The starting design is a minibinder of 89 residues, a small bundle of helices modelled against endonuclease III from bacteria, an enzyme that helps repair damaged DNA. The structures here are computed, and so are the outcomes: the effect of each sequence change is inferred from how a structure prediction model rates the interface, and nothing has been measured at the bench.

The target, which may be one domain of the full enzyme, reads: MKSYDDMDRESILKIVKIFSRLYPHPTPTLKWTSPFECLIAVILSAQCTDKKVNLVTRKLFGKANTPGKILILGQKKLAGIIKPCGLFNGKSRNIIATCEILIKNFNGKIPQTQPELETLPGVGPKTAQVILAQIWNKPAFPVDTHIHRVANRLGICTTKTPEQTEKCLKSKIPSRYWHDLHLQMIFHGRETCKARRPSCHDCPLANLCDSKNNNFQ
The starting design reads: SAQHLMNMVATLIREAGNDQIATAVKLISDLAREEARAPGGVSDEQARAVIAMLERFRKAFPGMNDGQRAIAREQIIEMIRRELEKGQQ

Here is the predicted structure of the unmutated complex.
């Protein structure tokens, strides 16, 4: 017998419907024209706004838009171009190493499975899932801090880490919803269910939310 | 491995701009030396042959016109492929 605190399937599906109404055609804001460009853009997006990533990648991909061209450009010039995104010394080393691995092990192409993607420097489990979803439309549900917060505040999950939240969401939500819901929950976390002073008075999910009576100062 | 070196040769020689050929040759030559030291990599003889082929290519390339350069890029790739295939027999 389920605890009465468990969010039932009917309530979860109502939340999914509300997200679909709020964000009916969610699209990623990162700009790219190839699988390789997507990989690089997602690596750069760590602790960097999509707007800054797009400005940087417009310049970068105009000079070097393949693994070989990145290696020829070299780490020093790469670091200078990506500097506005922050963490540029680490990111440039990782991007160079990733390009070497793509040429060595994958014939210059982007691998299509999560274990293969995770072998690339700068590509962790979340980054790999984002790449799979954006390039290959594979069913993936990458969980960042926004999704982690929103899922826990709503009561869909009771978890301590984004990794635990990913497992929880995948177990409770059919995979056909994962791609859109990933983006919808991020947008909601940015605009309404913010880390500080969430706009609960204007939240369309308030009647379904476990946290509706909490004060989030 | 010989395959890794061959992948790098084909990729960098085709993708380097005309003014970047010296950089591509250096990267490949460095890899050839590294592969010669690796167990199961290329032989010292193969690495020296590849480096010598690349140095001749690098020296000749600036004197070529665009049509000659396109042909020379594919020729150096094929020459190196044949050299590396000798050691795999």

The binder meets the target mostly through helix 1, with help from helix 2. On the target side, the surface is formed by G68, K69, L71, I72, I103, K104 and N105 in helices, and by T66 and N107 in loops. It is a greasy patch with polar and positively charged edges. At one end of the binder's helix 1, H4 lies against the target's K104, and N7 hydrogen-bonds to the backbone of I103. M8 and T11 cover I103, with M8 also reaching L71, and L12 sits over G68 and I72. Near the helix's other end, E15 hydrogen-bonds to T66 and to the backbone of G68 and K69. From helix 2, Q20 and L27 both rest against I72.

The first variant is E15R, which swaps a negative side chain for a positive one near the end of helix 1. It ranks far lower than the starting design, which therefore stays the best design so far. E15 has hydrogen bonds to T66 and to the backbone of G68 and K69; with R15 the model no longer settles on a reliable placement. A likely reason is charge, since arginine brings a second positive group close to the target's K69.

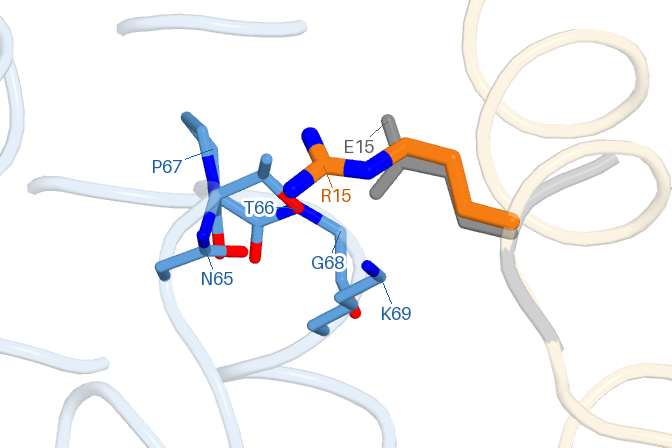
Close-up of E15R laid onto the earlier design's pose, with the old side chain in gray, the new one in orange and the target's N65, T66, P67, G68 and K69 in blue. The close-ups each come from a single predicted structure, whose polar contacts are dashed; the text counts only contacts that most of the models share.

Next comes Q20H, on helix 2. The variant ranks lower, so Q20 is kept. The contact itself hardly changes: glutamine lies against the target's I72, and so does the histidine that takes its place. The listed contacts therefore don't explain the drop. All they show is that touching I72 is not enough to make the two side chains equivalent.

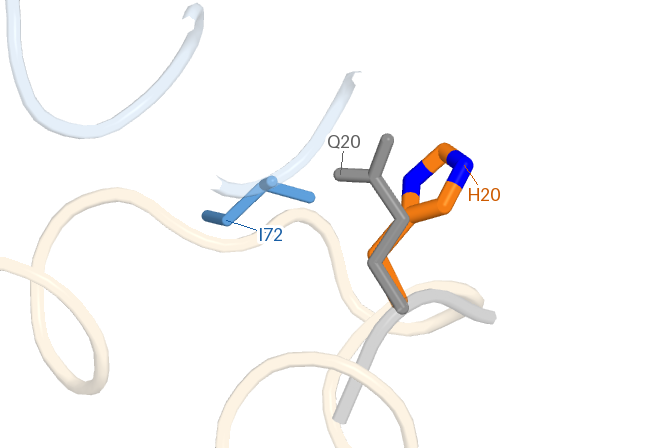
Close-up of Q20H beside the target's I72.

L27A trims a large greasy side chain on helix 2 down to a single methyl group. This variant ranks far lower and is set aside. L27 rests against the target's I72, whereas with A27 the interface loses its dependable pose. The plausible reading is size: alanine is too small to cover the greasy surface that leucine fills.

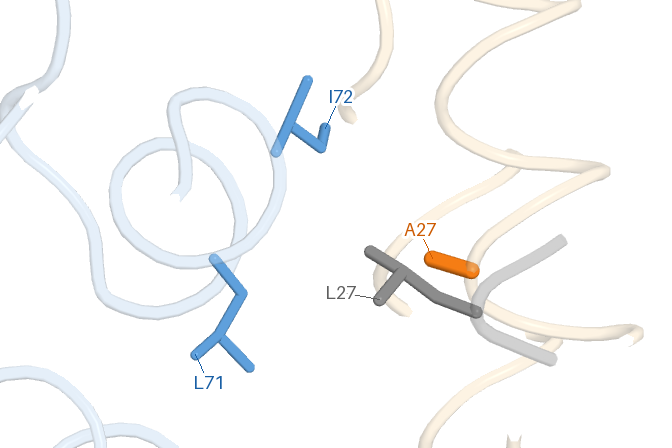
Close-up of L27A, with the target's L71 and I72.

The fourth variant returns to helix 1 with E15F, an aromatic ring in place of the acid. The modelled interaction gets much weaker, and E15 remains. The original side chain makes hydrogen bonds to T66 and to the backbone of G68 and K69, and the model finds no trustworthy arrangement with F15. Phenylalanine's side chain has no polar group with which to replace those bonds, which probably accounts for much of the loss.

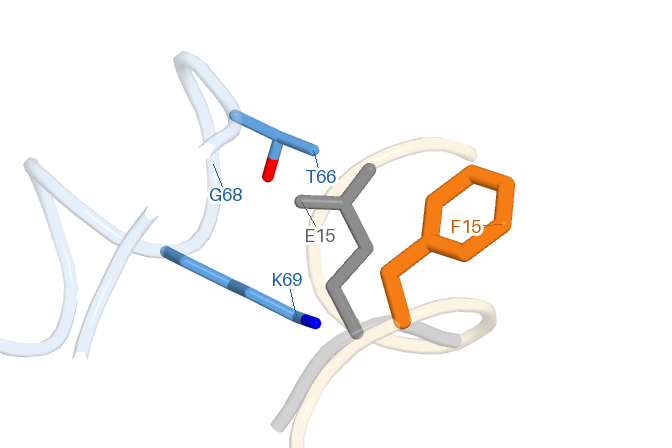
Close-up of E15F, with the target's T66, G68 and K69.

L31S puts a small polar side chain on helix 2 where there was a greasy one. It ranks higher, and becomes the best design so far. L31 has no lasting contact with the target, and S31 comes only marginally close to K104. The larger shifts are elsewhere: the binder's L12 now also reaches L71, and E34 forms a salt bridge with K104, while E15 gives up its bond to the backbone of G68. One inference is that leucine gains little at this spot because it has no greasy partner on the target, so a polar residue costs nothing there.

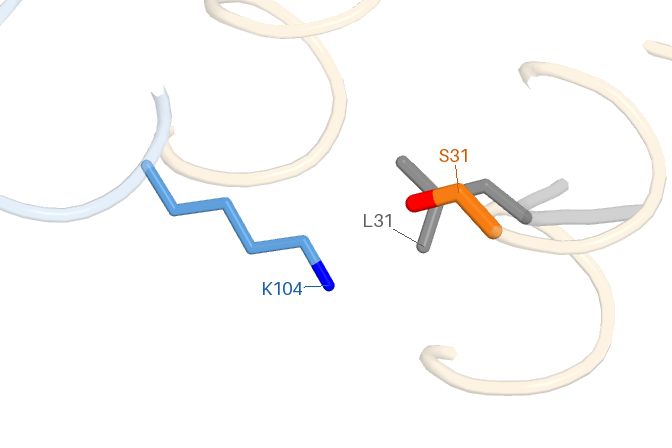
Close-up of L31S, with the target's K104.

With S31 in place, E15K tries the other common positive side chain on helix 1. The variant ranks far lower and is not carried forward. In the current best, E15 hydrogen-bonds to T66 and to the backbone of K69; with K15 the predicted pose is no longer reliable. As with arginine, the likely problem is a positive charge placed near the target's own lysine, K69.

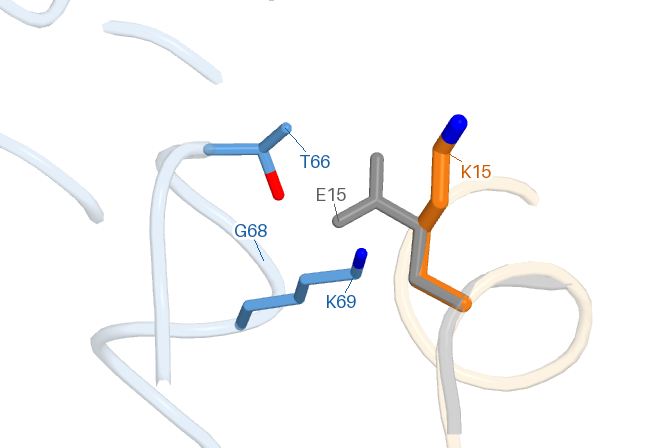
Close-up of E15K, with the target's T66, G68 and K69.

The next variant pairs two replacements on helix 1, H4Q and L12N. Together they rank far lower, and the best design so far is unchanged. H4 lies against K104 and hydrogen-bonds to N105, while L12 covers G68, L71 and I72. Neither Q4 nor N12 is placed with any confidence. Putting a polar asparagine against a greasy patch is a reasonable suspect, but this pair alone cannot say how the loss divides between the two positions.

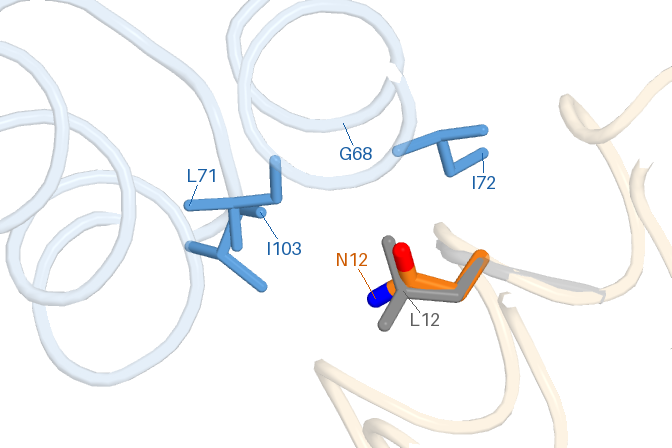
Close-up of L12N laid onto the earlier design's pose, with the target's G68, L71, I72 and I103.

E15S and L27F come together, one on helix 1 and the other on helix 2. The variant ranks far lower, so both original residues stay. S15 no longer makes the hydrogen bonds of E15 and merely sits against G68. F27 keeps L71 but trades I72 for E100, and two neighbouring contacts vanish as well: T23 with I72, and E34 with K104. Serine is probably too short to do glutamate's job, though the phenylalanine may share the blame.

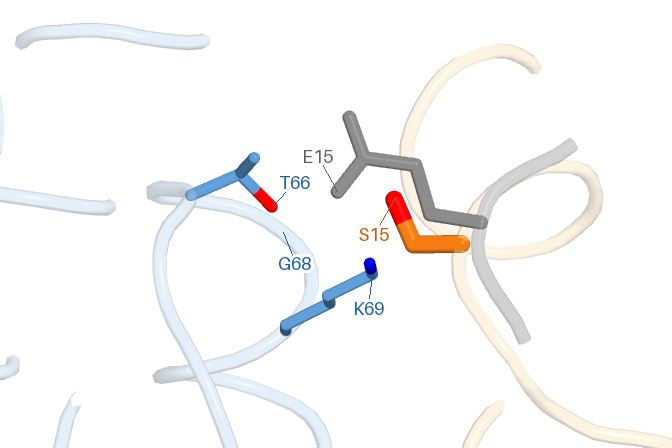
Close-up of E15S, with the target's T66, G68 and K69.

Another pair follows: L12I on helix 1 and S31G on helix 2. It ranks lower, and the best design so far holds its place. L12 covers G68, L71 and I72, but I12 touches only I72. G31 makes no lasting contact, where S31 had a marginal one with K104. T23 also comes away from I72, and the salt bridge between E34 and K104 is gone. Isoleucine is as greasy as leucine but shaped differently, which may be why it covers less; the glycine's share can't be separated out.

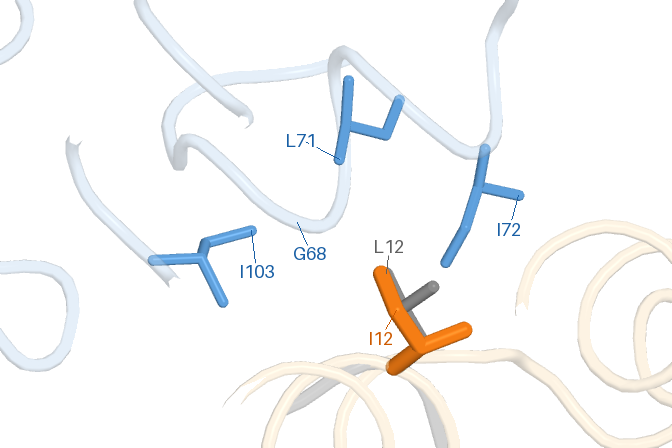
Close-up of L12I, with the target's G68, L71, I72 and I103.

L12M and E15R then change two positions on the same face of helix 1. The modelled interaction becomes far weaker, and neither replacement is kept. The greasy contacts of L12 with G68, L71 and I72, and the hydrogen bonds of E15 with T66 and the backbone of K69, all give way to a pose the model can't vouch for. Since E15R is just as damaging alone in the starting design, it is likely to matter here, and the variant says little about methionine.

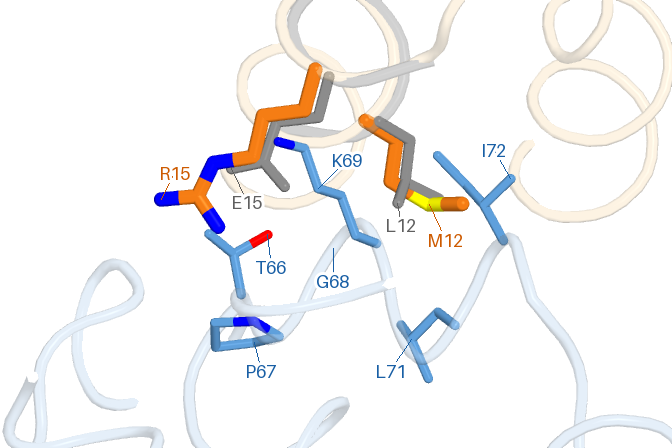
Close-up of E15R and L12M laid onto the earlier design's pose, with the target's T66, P67, G68, K69, L71 and I72.

L12A tests that leucine on its own, cutting it back to a methyl group. It ranks far lower, and L12 stays. Where leucine spreads across G68, L71 and I72, A12 is left with a faint touch on I72. Because nothing else changes in the sequence, the loss belongs to this position, and the simplest explanation is missing greasy bulk.

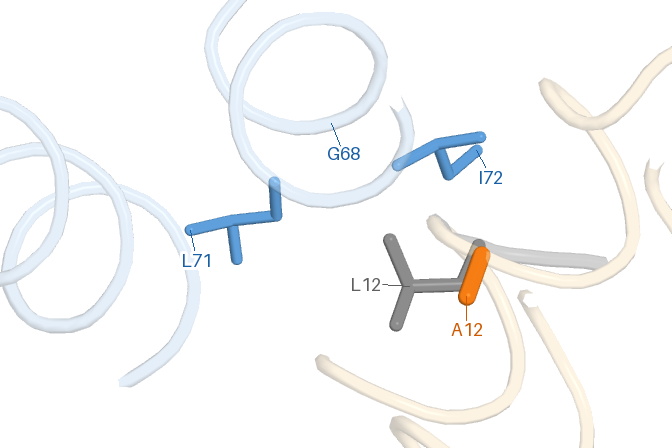
Close-up of L12A, with the target's G68, L71 and I72.

N7E and A16I come as a pair, the first on helix 1 and the second in the loop that follows it. They rank far lower, and the best design so far stands. N7 hydrogen-bonds to the backbone of I103 and K104 and lies against I103, while A16 is only just within reach of I72. Neither new side chain is placed reliably. Glutamate is longer than asparagine and charged, so it may not fit N7's role, but the bulkier I16 could be at fault too.

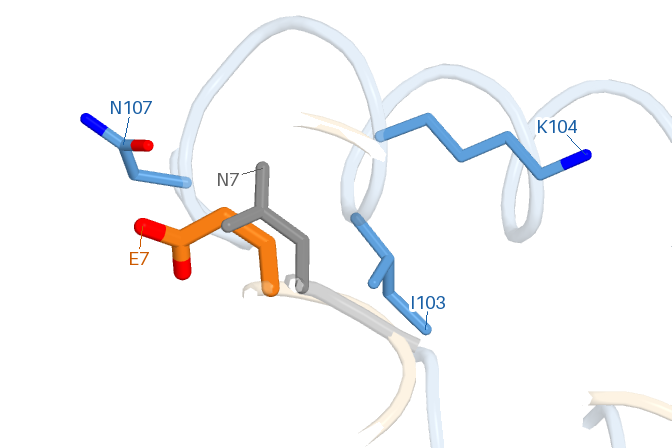
Close-up of N7E, with the target's I103, K104 and N107.

E15R appears once more, now alongside S31D on helix 2. The variant ranks far lower and is dropped. E15's hydrogen bonds to T66 and the backbone of K69 are lost, and both R15 and D31 sit in a pose that can't be trusted. An aspartate near K104 might seem attractive on charge alone, but with arginine at position 15 it gets no fair hearing.

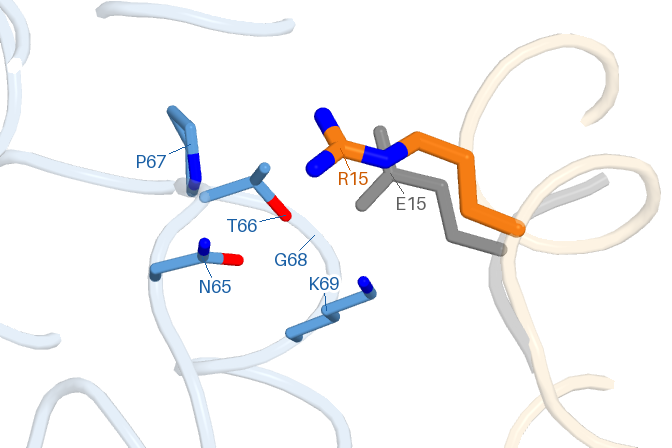
Close-up of E15R laid onto the earlier design's pose, with the target's N65, T66, P67, G68 and K69.

H4Q returns, this time with D44P on helix 3. This variant ranks higher and becomes the new best design so far. Q4 keeps what H4 had, resting against K104 and hydrogen-bonding to N105. Position 44 has no lasting contact with the target before or after. The contacts therefore don't explain the gain, and it can't be assigned to either replacement. They do show that glutamine can stand in for histidine at the edge of this site.

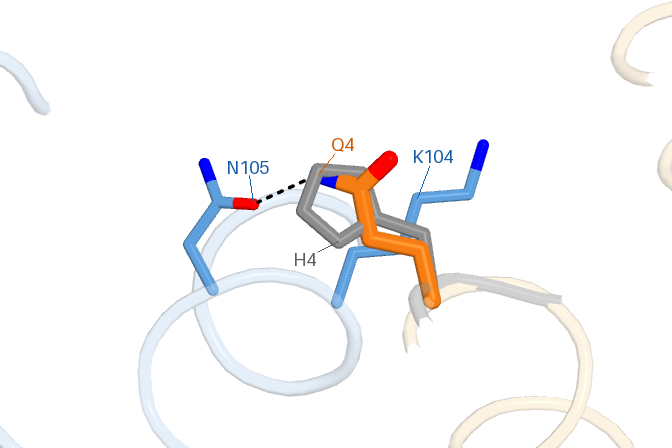
Close-up of H4Q, with the target's K104 and N105.

From there, Q4L makes the same position greasy. It ranks lower, and Q4 is retained. L4 still lies against K104, but the hydrogen bond to N105 is gone. That fits simple polarity: leucine's side chain can't form hydrogen bonds, and this edge of the target is polar.

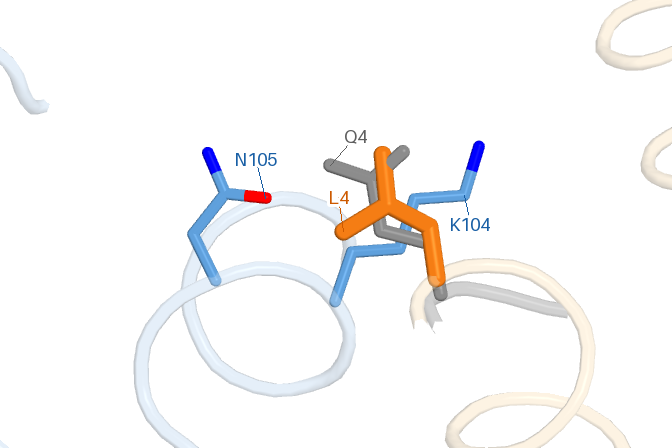
Close-up of Q4L, with the target's K104 and N105.

N7L and E15N change two of helix 1's hydrogen-bonding residues at once. The variant ranks far lower, leaving the best design so far as it was. L7 has only weak contact with I103, K104 and N107, and N7's bonds to the backbone of I103 and K104 are missing. N15 keeps the hydrogen bond to T66 and sits against G68 and K69, but loses the one to K69's backbone. On helix 2, L27 also lets go of L71. Lost hydrogen bonding is the likely theme, without a clear split between the two positions.

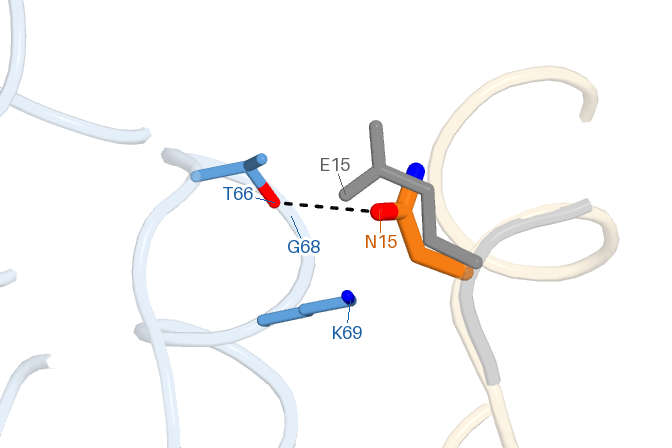
Close-up of E15N, with the target's T66, G68 and K69.

G67E places a charged side chain on helix 4, away from the target. It ranks higher and is carried forward as the best design so far. Neither G67 nor E67 has a lasting contact with the target, so the interface offers no explanation. Any benefit would have to be indirect, and the contacts don't reveal how.

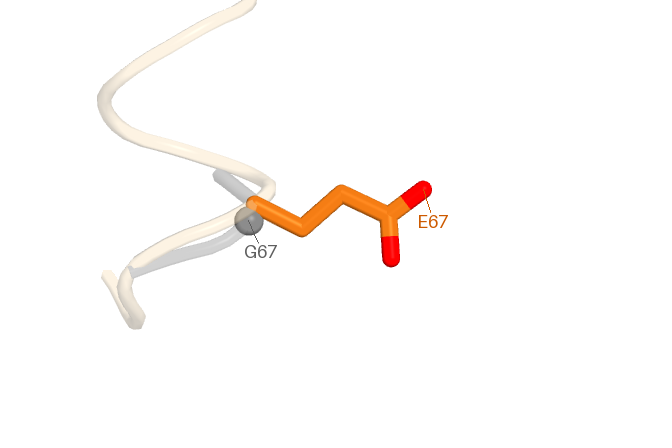
Close-up of G67E, where no target residue is close enough to be drawn.

The overall best design therefore carries H4Q, L31S, D44P and G67E, and ranks far higher than the starting one: SAQQLMNMVATLIREAGNDQIATAVKLISDSAREEARAPGGVSPEQARAVIAMLERFRKAFPGMNDEQRAIAREQIIEMIRRELEKGQQ

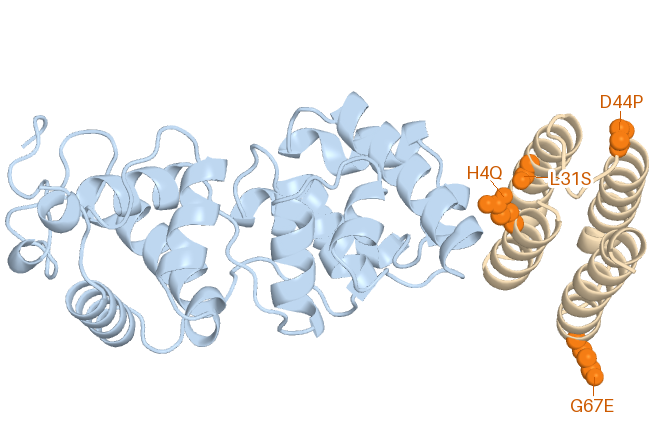
The whole final complex, with the target in pale blue, the binder in pale orange and the side chains that differ from the start as orange spheres.

In its predicted interface, which the model holds with confidence, this target wants a greasy core with polar contacts around it. The core is L12 and L27, set against L71 and I72, with L12 also covering G68. The predictions favor leucine at both positions: alanine alone is far worse at either one, and the other side chains tried there, always alongside a second change, never rank higher. M8, T11 and T23 add contacts to I103 or I72 but are never varied, so their importance is untested.

Position 15 gives the most consistent message. E15 hydrogen-bonds to T66 and to the backbone of K69, and the predictions favor keeping that acid. Arginine, lysine and phenylalanine each fail badly on their own; serine and asparagine also fare badly, though only in company with other changes. Positive charge beside K69 is best avoided.

At position 7, asparagine bonds to the backbone of I103 and K104. Glutamate and leucine both appear in much weaker variants, but always with a partner, so keeping N7 is sensible rather than proven. Position 4 favors a polar side chain that can reach N105 while lying against K104: glutamine does this, and leucine alone ranks lower. At position 20, glutamine is preferred over histidine for reasons the contacts don't show.

Away from the core, the predictions favor serine over leucine at position 31. The gains that come with D44P and G67E are a reminder that residues far from the target can also shift the prediction, even when the interface can't say why.